The target is a bacterial aminomethyltransferase C-terminal domain-containing protein: MLRKIRDEGPSRKLAAFSMIGRGIPRHGYVISDGQNAIGEVSSGGPSPTLDMNIGMGYVPIEYSTLGSTIFIEIRGRPVEAKVTTLPFYTRRRNA

The starting binder is an antibody Fv: VH: EVQLVQSGAEVKKPGESLKISCKGSGYNLAKRQLSWVRQMPGKGLEWMGFIWMSVGSPNYAPSFQGQVTISADKSISTAYLQWSSLKASDTAMYYCARAIFRGRQYSLDSWGQGTLVTVSS VL: DIQMTQSPSSLSASVGDRVTITCRASQSVSSSLAWYQQKPGKAPKLLIYAASNLESGVPSRFSGSGSGTDFTLTISSLQPEDFATYYCQQSWDYPWTFGQGTKVEIK

Predicted structure:
């Protein structure tokens, strides 16, 4: 089964996050705890509605607790992000 | 005791290929970030680029982009620096160094012993 | 690229002297600045991280200060074993860059 990937590690979860530091998360950027790589950004970009930069990526479940700190590695710098809920936006019907 | 152990010194001729290595001894570097640093004879330190071992996509300083290849084999905790065609100007000491995260930033806290590469006719 | 400029390029001093080396960044690097010592024939050794934090095992006569663009490494009382070349290095933005080095010679 050449295509089958065996993963005996910890369970992984899709985590949403918002950027605290300056920078835009992009597909393929490393997600880290600073010291170790823990995942990669699957999608991300600016959210004009929320006036913040947001993203998603798979991480081990212990890194997916709401409000916890993760880092997006942007141009050699670990840029702080916070794990948050989905969806990222507020209802447009209030406008 | 954790150490970065580099492959031995190399004497080469222009046009030859070369791949040198940096291996974590005493612990697994599979998820860590490693840098390569060049020091030409009598000159200062030059950061060449880094790699997150588990990701395998290196990042290069602009002056080294296209000049060398940085790669890794995380299964054996080893990073590589590679030339497809050496030039005399590649004569230098090459260090690998581990980045450590403290104070929300990186510094290079552990260095290999260096690999001297001499390229001469 | 962020250019790191050290001053002086070299100096000679007597044992017991206070030695000051400066490092200037071409743009702010906040506190993402490290200092390294390199003795002849040896790999560099980390002295100071995050501009002012002393690395474990480094003598207390070494200290670092500064933020933004201007940084200083101070050796409060120079010792014979401090003969070396010193480098600053920023890790604020890609590519990471070193200063050109400062060679310290003991009279």
């Amino acid at each position: 089964m050449l295509r089958k990937i065996r993963d005996e590690g910890p369970s992984r979860k899709l985590a949403a996050f918002s950027m605290i530091g300056r920078g835009i998360p992009r597909h393929g950027y490393v997600i880290s705890d600073g010291q170790n790589a823990i995942g990669e950004v699957s999608s991300g970009g600016p959210s004009p509605t929320l006036d913040m930069n947001i993203g998603m990526g798979y991480v081990p479940i212990e890194y997916s607790t709401l409000g916890s700190t993760i880092f997006i590695e942007i141009r050699g710098r670990p840029v702080e992000a916070k794990v948050t809920t989905l969806p990222f936006y507020t209802r447009r019907r209030n406008a | 005791e954790v150490q970065l152990v580099q492959s031995g010194a190399e004497v080469k001729k222009p046009g030859e290929s070369l791949k040198i290595s940096c291996k974590g001894s005493g612990y697994n570097l599979a998820k860590r970030q490693l840098s390569w640093v060049r020091q030409m004879p009598g000159k200062g330190l030059e950061w060449m680029g880094f790699i997150w071992m588990s990701v395998g996509s290196p990042n290069y300083a602009p002056s080294f982009q296209g000049q060398v290849t940085i790669s890794a084999d995380k299964s054996i905790s080893t990073a590589y620096l590679q030339w497809s065609s050496l030039k005399a100007s590649d004569t230098a000491m090459y260090y690998c160094a581990r980045a450590i995260f403290r104070g929300r930033q990186y510094s290079l806290d552990s260095w290999g012993q260096g690999t001297l590469v001499t390229v001469s006719s | 690229d962020i250019q790191m400029t050290q001053s002086p390029s070299s100096l000679s001093a007597s044992v017991g002297d206070r030695v000051t080396i400066t490092c200037r960044a071409s743009q702010s690097v906040s506190s993402s600045l490290a200092w390294y010592q390199q003795k002849p024939g040896k790999a560099p050794k980390l002295l100071i991280y995050a501009a002012s934090n002393l690395e474990s095992g480094v003598p207390s006569r070494f200290s670092g200060s500064g933020s933004g663009t201007d940084f200083t490494l101070t050796i409060s009382s120079l010792q014979p074993e401090d003969f070396a070349t010193y480098y600053c290095q920023q890790s604020w933005d890609y590519p990471w860059t070193f200063g050109q080095g400062t060679k310290v010679e003991i009279k």

The site is built from two stretches of the target. One runs from Val30 to Glu40 and includes a loop carrying Gly34, Gln35, Asn36 and Ala37. The other runs from Phe71 to Glu80, with two strands joined by a turn at Arg75 and Gly76. Antibody residues are marked VH or VL and numbered sequentially along each chain, and unmarked residues belong to the target.

At the outset, CDR-H1 and CDR-H2 cover the first stretch, CDR-L3 meets the turn, and CDR-H3 spans both stretches. All the structures here are computed, and so is every verdict on whether a swap helps binding, hurts it or leaves it alone. Each mutant is built on the running best and compared with it.

We begin in CDR-L3 with VL Trp92→Tyr, which scores level with the starting design. The tryptophan lies against Arg77, whereas the smaller tyrosine only grazes it. Aromatic rings often make good partners for arginine, but this particular contact seems to be worth little. We keep the starting design.

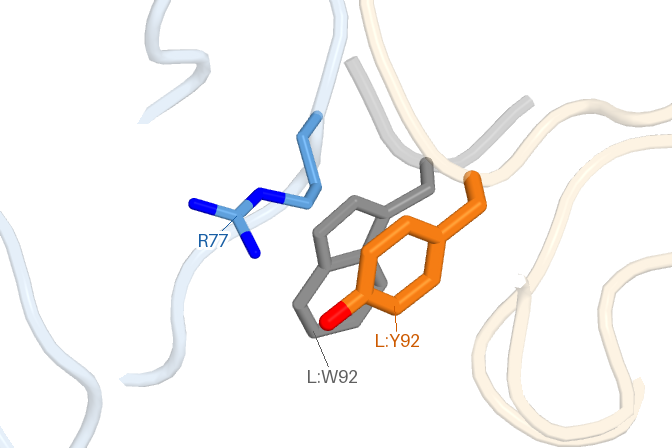
VL Trp92→Tyr beside Arg77, with the old side chain in gray, the new one in orange and the target in blue. Dashes in these pictures mark polar contacts in a single prediction; the description keeps to bonds found in a majority of the models.

With VH Lys31→Asn/Ile100→Asn, the modelled interaction gets stronger. In CDR-H1, VH Asn31 does what the lysine did, resting against Asn36 and sharing a main-chain hydrogen bond with Ala37. In CDR-H3, VH Ile100 only brushed Gln35, but the asparagine hydrogen-bonds to it. Nearby, VH Arg104 picks up a contact with Phe71.

Giving the polar Gln35 an amide partner in place of a hydrocarbon is a plausible source of the gain, although the swaps arrive together and we cannot divide the credit. Both are carried forward as the new running best.

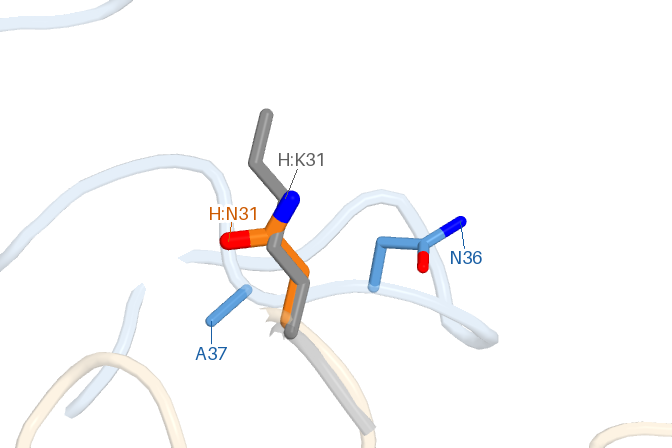
VH Lys31→Asn, shown with Asn36 and Ala37.

The mutant VH Trp52→Ile/VL Trp92→Asp is a poorer predicted binder. The broad ring of VH Trp52, in CDR-H2, covers Val30, Gln35, Asn36, Ala37 and Glu73, and of these isoleucine reaches only Ala37. VL Asp92 gives up the tryptophan's contact and backbone hydrogen bond with Arg77, and despite its charge it finds no lasting partner. VH Asn31 gains a contact with Ala37, but that is small recompense. The lost coverage at VH 52 is the more obvious suspect, though this pair alone cannot settle it. Neither swap is kept.

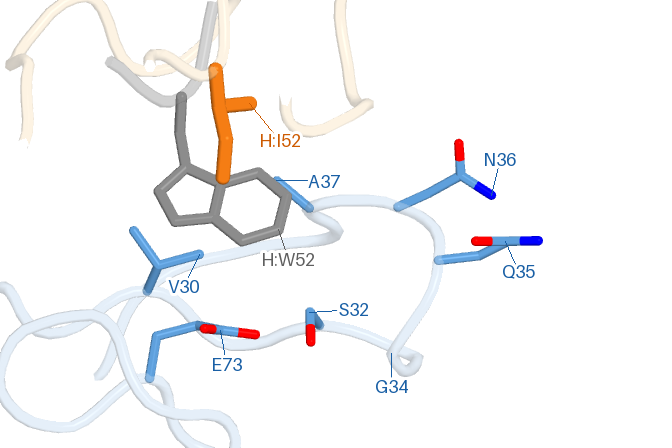
VH Trp52→Ile, with Val30, Gln35, Asn36, Ala37 and Glu73 among the surrounding target residues.

VL Ser91→Ala makes no real difference to predicted binding. The serine sits at the fringe of Gly76 and Arg77, and the alanine just skims Gly76. The hydroxyl has no hydrogen bond to the target to lose, which probably explains the indifference. The serine stays.

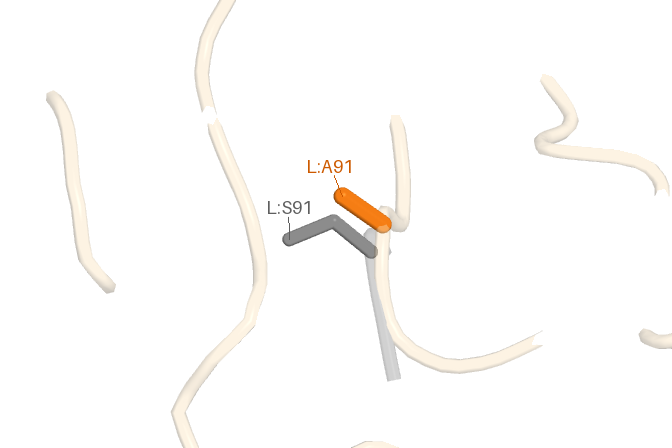
VL Ser91→Ala, with no target residue near enough to be drawn.

Back in CDR-H3, VH Asn100→Gln scores about the same as the running best. Glutamine carries the same amide on a chain one carbon longer, and it too hydrogen-bonds to Gln35. The position apparently allows some latitude in reach when the polar group is preserved. We continue with asparagine.

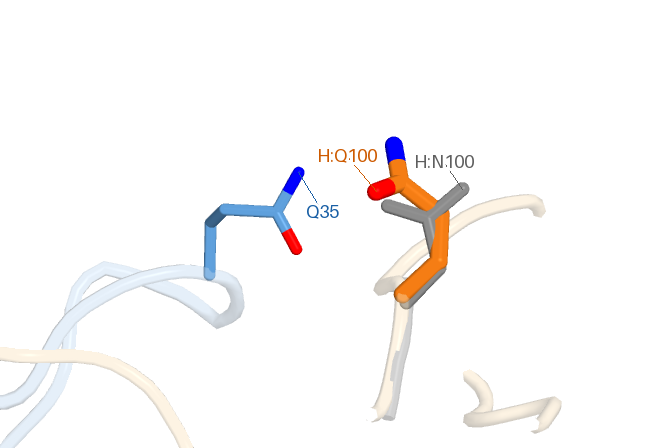
VH Asn100→Gln next to Gln35.

VL Asp93→Asn leaves the modelled interaction essentially unchanged. That may be surprising, because the aspartate forms a salt bridge with Arg75, while the neutral asparagine merely brushes Arg77. VH Tyr106 also stops nestling against Glu73. Salt bridges near solvent often contribute little, since both charges are already well served by water, and that may be the case here. The running best retains its aspartate.

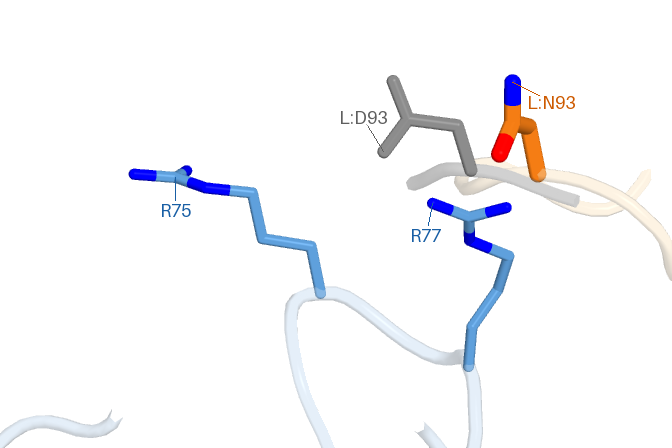
VL Asp93→Asn, shown with Arg75 and Arg77.

Further along CDR-L3, VL Tyr94→Thr/Trp96→Tyr underperforms in silico. VL Tyr94 lies against Arg75 and Gly76, with its backbone hydrogen-bonded to Arg75 and a further bond to the main chain of Gly76. Threonine retains only a glancing touch on Arg75. VL Tyr96 stays against Gly76, as the tryptophan did, and adds hydrogen bonds to the backbone of the turn.

The effects also reach the other chain, where VH Tyr106 loses its hold on Gly34 and its hydrogen bond to Glu73. The new bonds appear not to make up for those that disappear, and the pair is dropped.

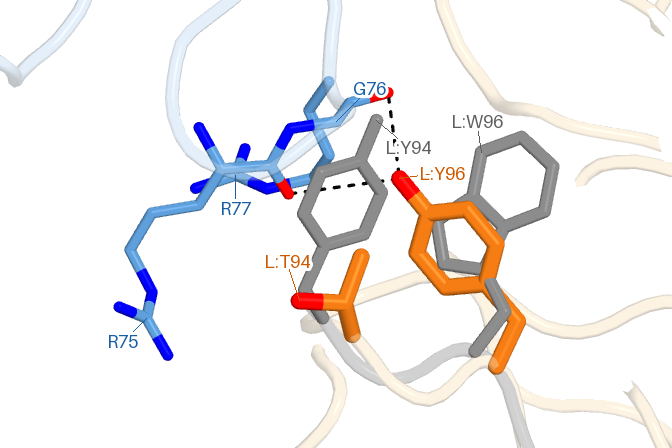
VL Tyr94→Thr/Trp96→Tyr beside Arg75, Gly76 and Arg77.

The single swap VL Tyr94→Val scores far above the running best. Valine preserves the backbone hydrogen bonding to Arg75 and still rests against that residue, but it gives up the tyrosine's contacts with Gly76. Nothing new forms, so the contacts do not explain a gain of this size.

One possibility is that a compact, nonpolar side chain lets CDR-L3 sit more comfortably against the turn. Threonine has a similar shape, but it is polar and was accompanied by another swap. VL Val94 joins the two VH asparagines in the running best.

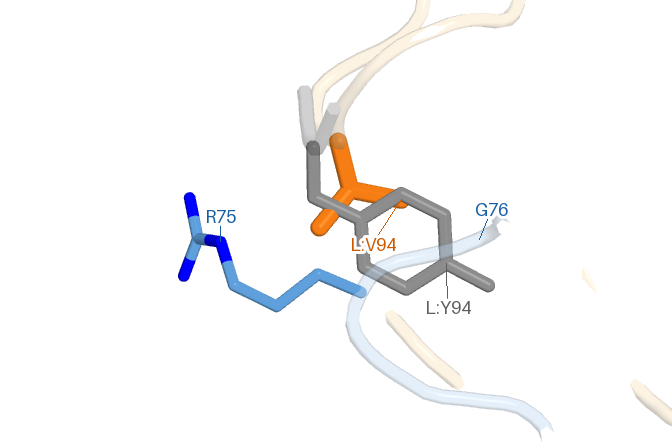
VL Tyr94→Val, shown with Arg75 and Gly76.

In CDR-H2, VH Pro58→Ile neither raises nor lowers the predicted binding appreciably. Neither residue makes lasting contact with the target. Its neighbour VH Val55 shifts its contact from Val30 to Ala37, trading one small hydrophobic partner for another. The proline remains.

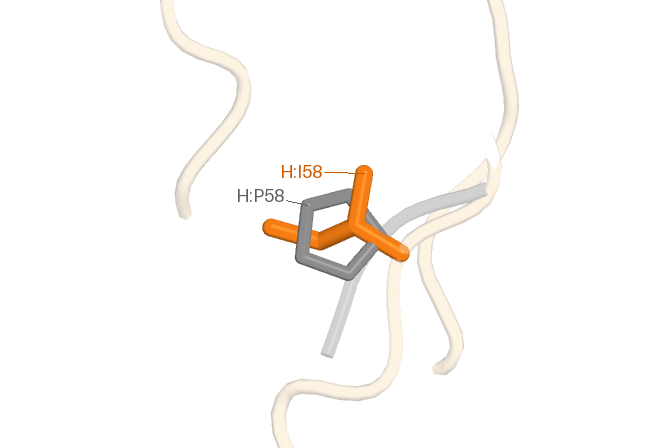
VH Pro58→Ile, with no target residue within drawing range.

Now take VL Trp96→Tyr by itself, which is expected to be a much weaker binder. Locally it looks attractive, since tyrosine keeps the contact with Gly76 and adds a hydrogen bond to its backbone. VH Trp52 even gains a contact with Gln35 and a hydrogen bond to Glu73. In CDR-H3, however, VH Phe101 comes away from Phe71, and VH Tyr106 loses both its contact and its hydrogen bond with Gly34.

Both mutants containing VL Tyr96 have thus pulled VH Tyr106 off Gly34. This position typically lies where the two variable domains meet, so we can infer that the larger ring helps hold CDR-H3 in place. The tryptophan stays.

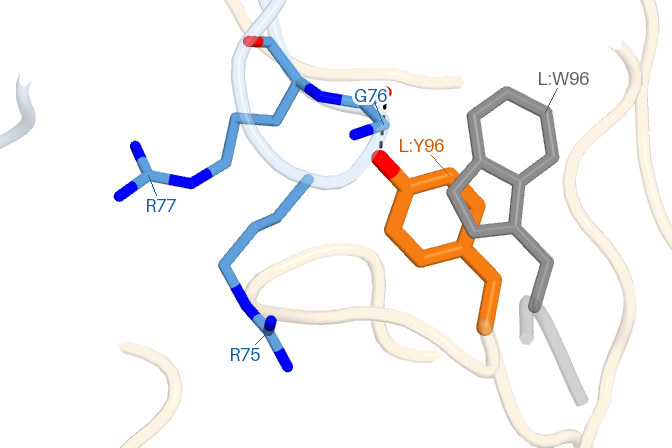
VL Trp96→Tyr at Arg75, Gly76 and Arg77.

For VH Asn31→Leu/Tyr106→Arg, the modelled interaction gets weaker. Leucine reproduces the contacts at VH 31, as you might expect when the hydrogen bond comes from the main chain. VH Tyr106 fits against Gly34, Glu73 and Pro78, hydrogen-bonding to the Gly34 backbone and to Glu73. Arginine forms a salt bridge with Glu73, bonds to the backbones of Gly34 and Gly76, and still touches Pro78, while VH Trp52 gains contacts with Ser32 and Gln35.

What goes missing is the ring's close fit against Gly34 and Glu73. A flexible, charged chain may be a poor substitute there, although the leucine could share the blame. Neither swap is adopted.

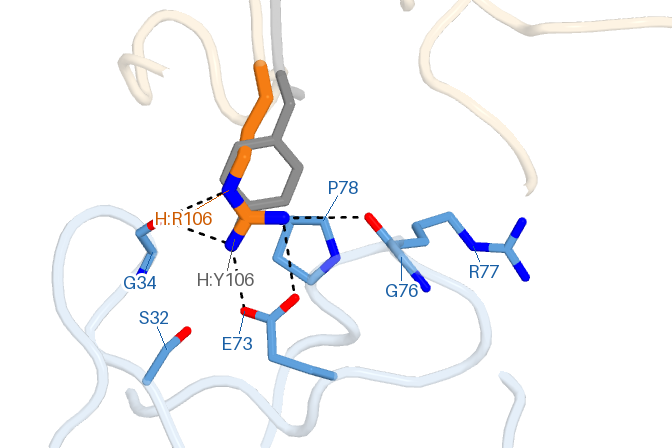
VH Tyr106→Arg among Gly34, Glu73, Gly76 and Pro78.

VL Val94→Ile performs on a par with the running best. Isoleucine makes the same backbone hydrogen bonds to Arg75 and leans on it in the same way. Both residues are nonpolar and branched at the beta carbon, and the extra carbon seems to be tolerated without adding anything. We hold on to valine.

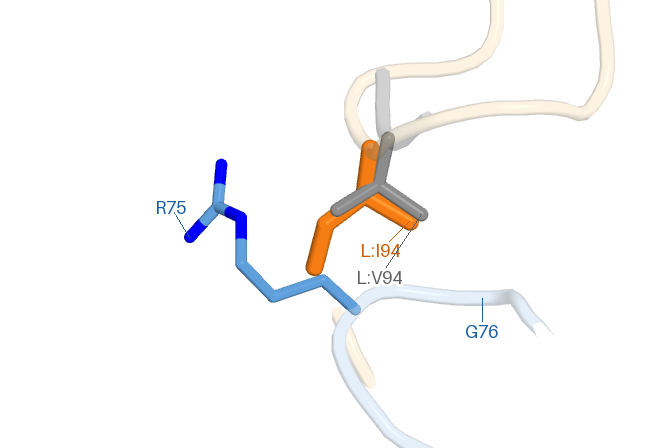
VL Val94→Ile, shown with Arg75 and Gly76.

The combination VH Tyr106→Asp/VL Val94→Met scores far below the running best. No reliable bound structure emerges, so we cannot say what the new side chains touch. On chemical grounds, aspartate removes the ring that spanned Gly34 and Pro78 and would put a negative charge near Glu73. Methionine replaces a compact side chain at Arg75 with a long, flexible one. Either could contribute, and both are discarded.

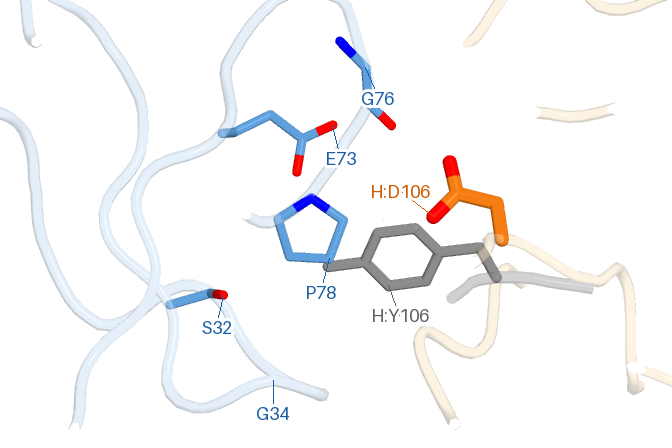
VH Tyr106→Asp, with Gly34, Glu73, Gly76 and Pro78 nearby.

Returning to CDR-H2, VH Val55→Leu/Ser57→Asn gives a predicted binder of much the same strength. Leucine keeps the valine's contacts with Val30 and Glu40 and extends to Ala37. At VH 57, neither serine nor asparagine engages the target in any sustained way. A little more hydrophobic bulk at this edge seems to buy nothing, and the running best stands.

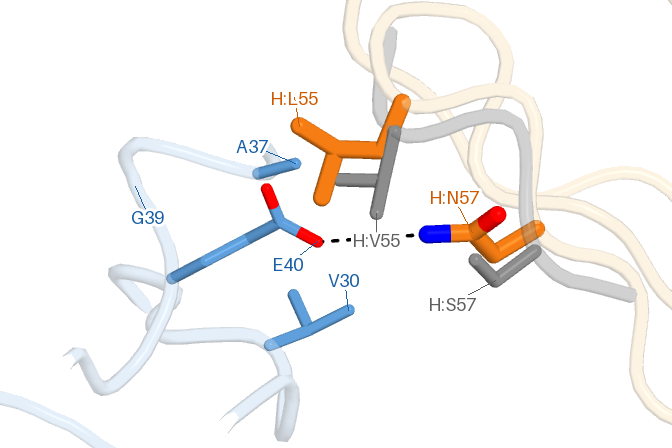
VH Val55→Leu/Ser57→Asn near Val30, Ala37 and Glu40.

On its own, VL Trp92→Asp leaves predicted binding about where it was. The contact and backbone hydrogen bond with Arg77 disappear, and the aspartate only skirts Arg75 and Arg77, without forming a salt bridge. VH Trp52 gains a contact with Gln35. The swap is not kept, but it is informative. Although VL 94 has changed in the meantime, it suggests that the earlier loss with VH Trp52→Ile/VL Trp92→Asp came mainly from VH 52.

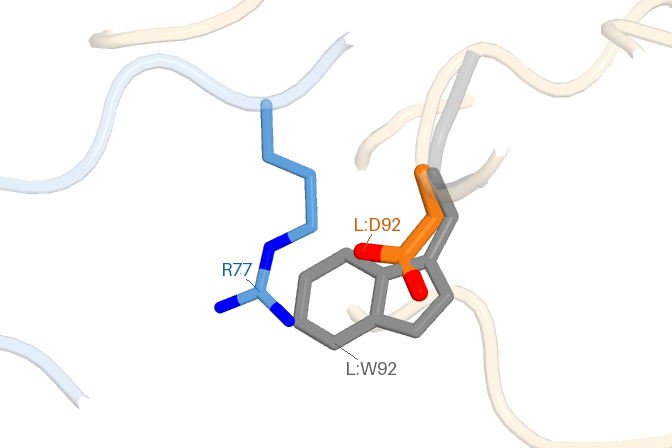
VL Trp92→Asp beside Arg77.

VH Tyr106→Ile is a poorer predicted binder than the running best. Isoleucine still touches Pro78, but it loses the tyrosine's contacts and hydrogen bonds with Gly34 and Glu73. Other residues step in, with VH Phe50 meeting Glu73 and VH Trp52 bonding to Glu73 and touching Gln35, yet the deficit remains. Taken with the arginine and aspartate mutants, this suggests that the position needs both a flat ring and a polar tip. The tyrosine is retained.

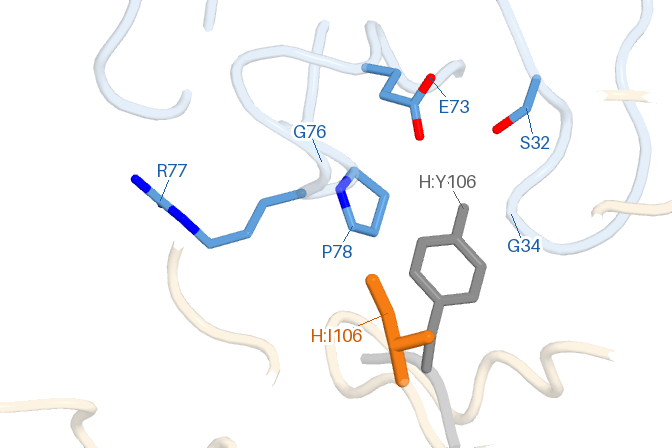
VH Tyr106→Ile among Gly34, Glu73, Gly76 and Pro78.

The best design overall carries VH Lys31→Asn/Ile100→Asn and VL Tyr94→Val. It is expected to be a much stronger binder than the starting antibody, and its interface is modelled with confidence.

Here are its sequences: VH: EVQLVQSGAEVKKPGESLKISCKGSGYNLANRQLSWVRQMPGKGLEWMGFIWMSVGSPNYAPSFQGQVTISADKSISTAYLQWSSLKASDTAMYYCARANFRGRQYSLDSWGQGTLVTVSS VL: DIQMTQSPSSLSASVGDRVTITCRASQSVSSSLAWYQQKPGKAPKLLIYAASNLESGVPSRFSGSGSGTDFTLTISSLQPEDFATYYCQQSWDVPWTFGQGTKVEIK

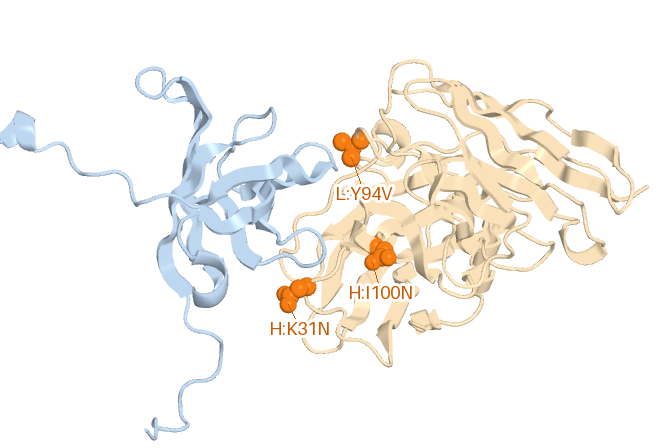
The whole final complex, with the target in pale blue, the antibody in pale orange and the side chains that differ from the start as orange spheres.

So what does this target want from a binder? The predictions favor an aromatic core, with tyrosine at VH 106 bridging Gly34, Glu73 and Pro78, tryptophan at VL 96 against Gly76, and probably tryptophan at VH 52 across Val30, Asn36 and Ala37. At VL 94 they favor valine or isoleucine, with the backbone bonded to Arg75. They also favor an amide at VH 100 facing Gln35, here paired with asparagine at VH 31, whose main chain meets Ala37. VH Arg32 and VH Phe101 at Gln35, and VH Arg104 at Glu80, complete the interface, though they were never varied.

There is more freedom at VL 91 to 93 and at VH 55, 57 and 58, where the swaps that were tried apart from the core changed little. The predictions argue against shrinking the core rings, against replacing VH Tyr106 with an aliphatic or charged residue, and against accepting a new hydrogen bond at the cost of CDR-H3's fit against Gly34.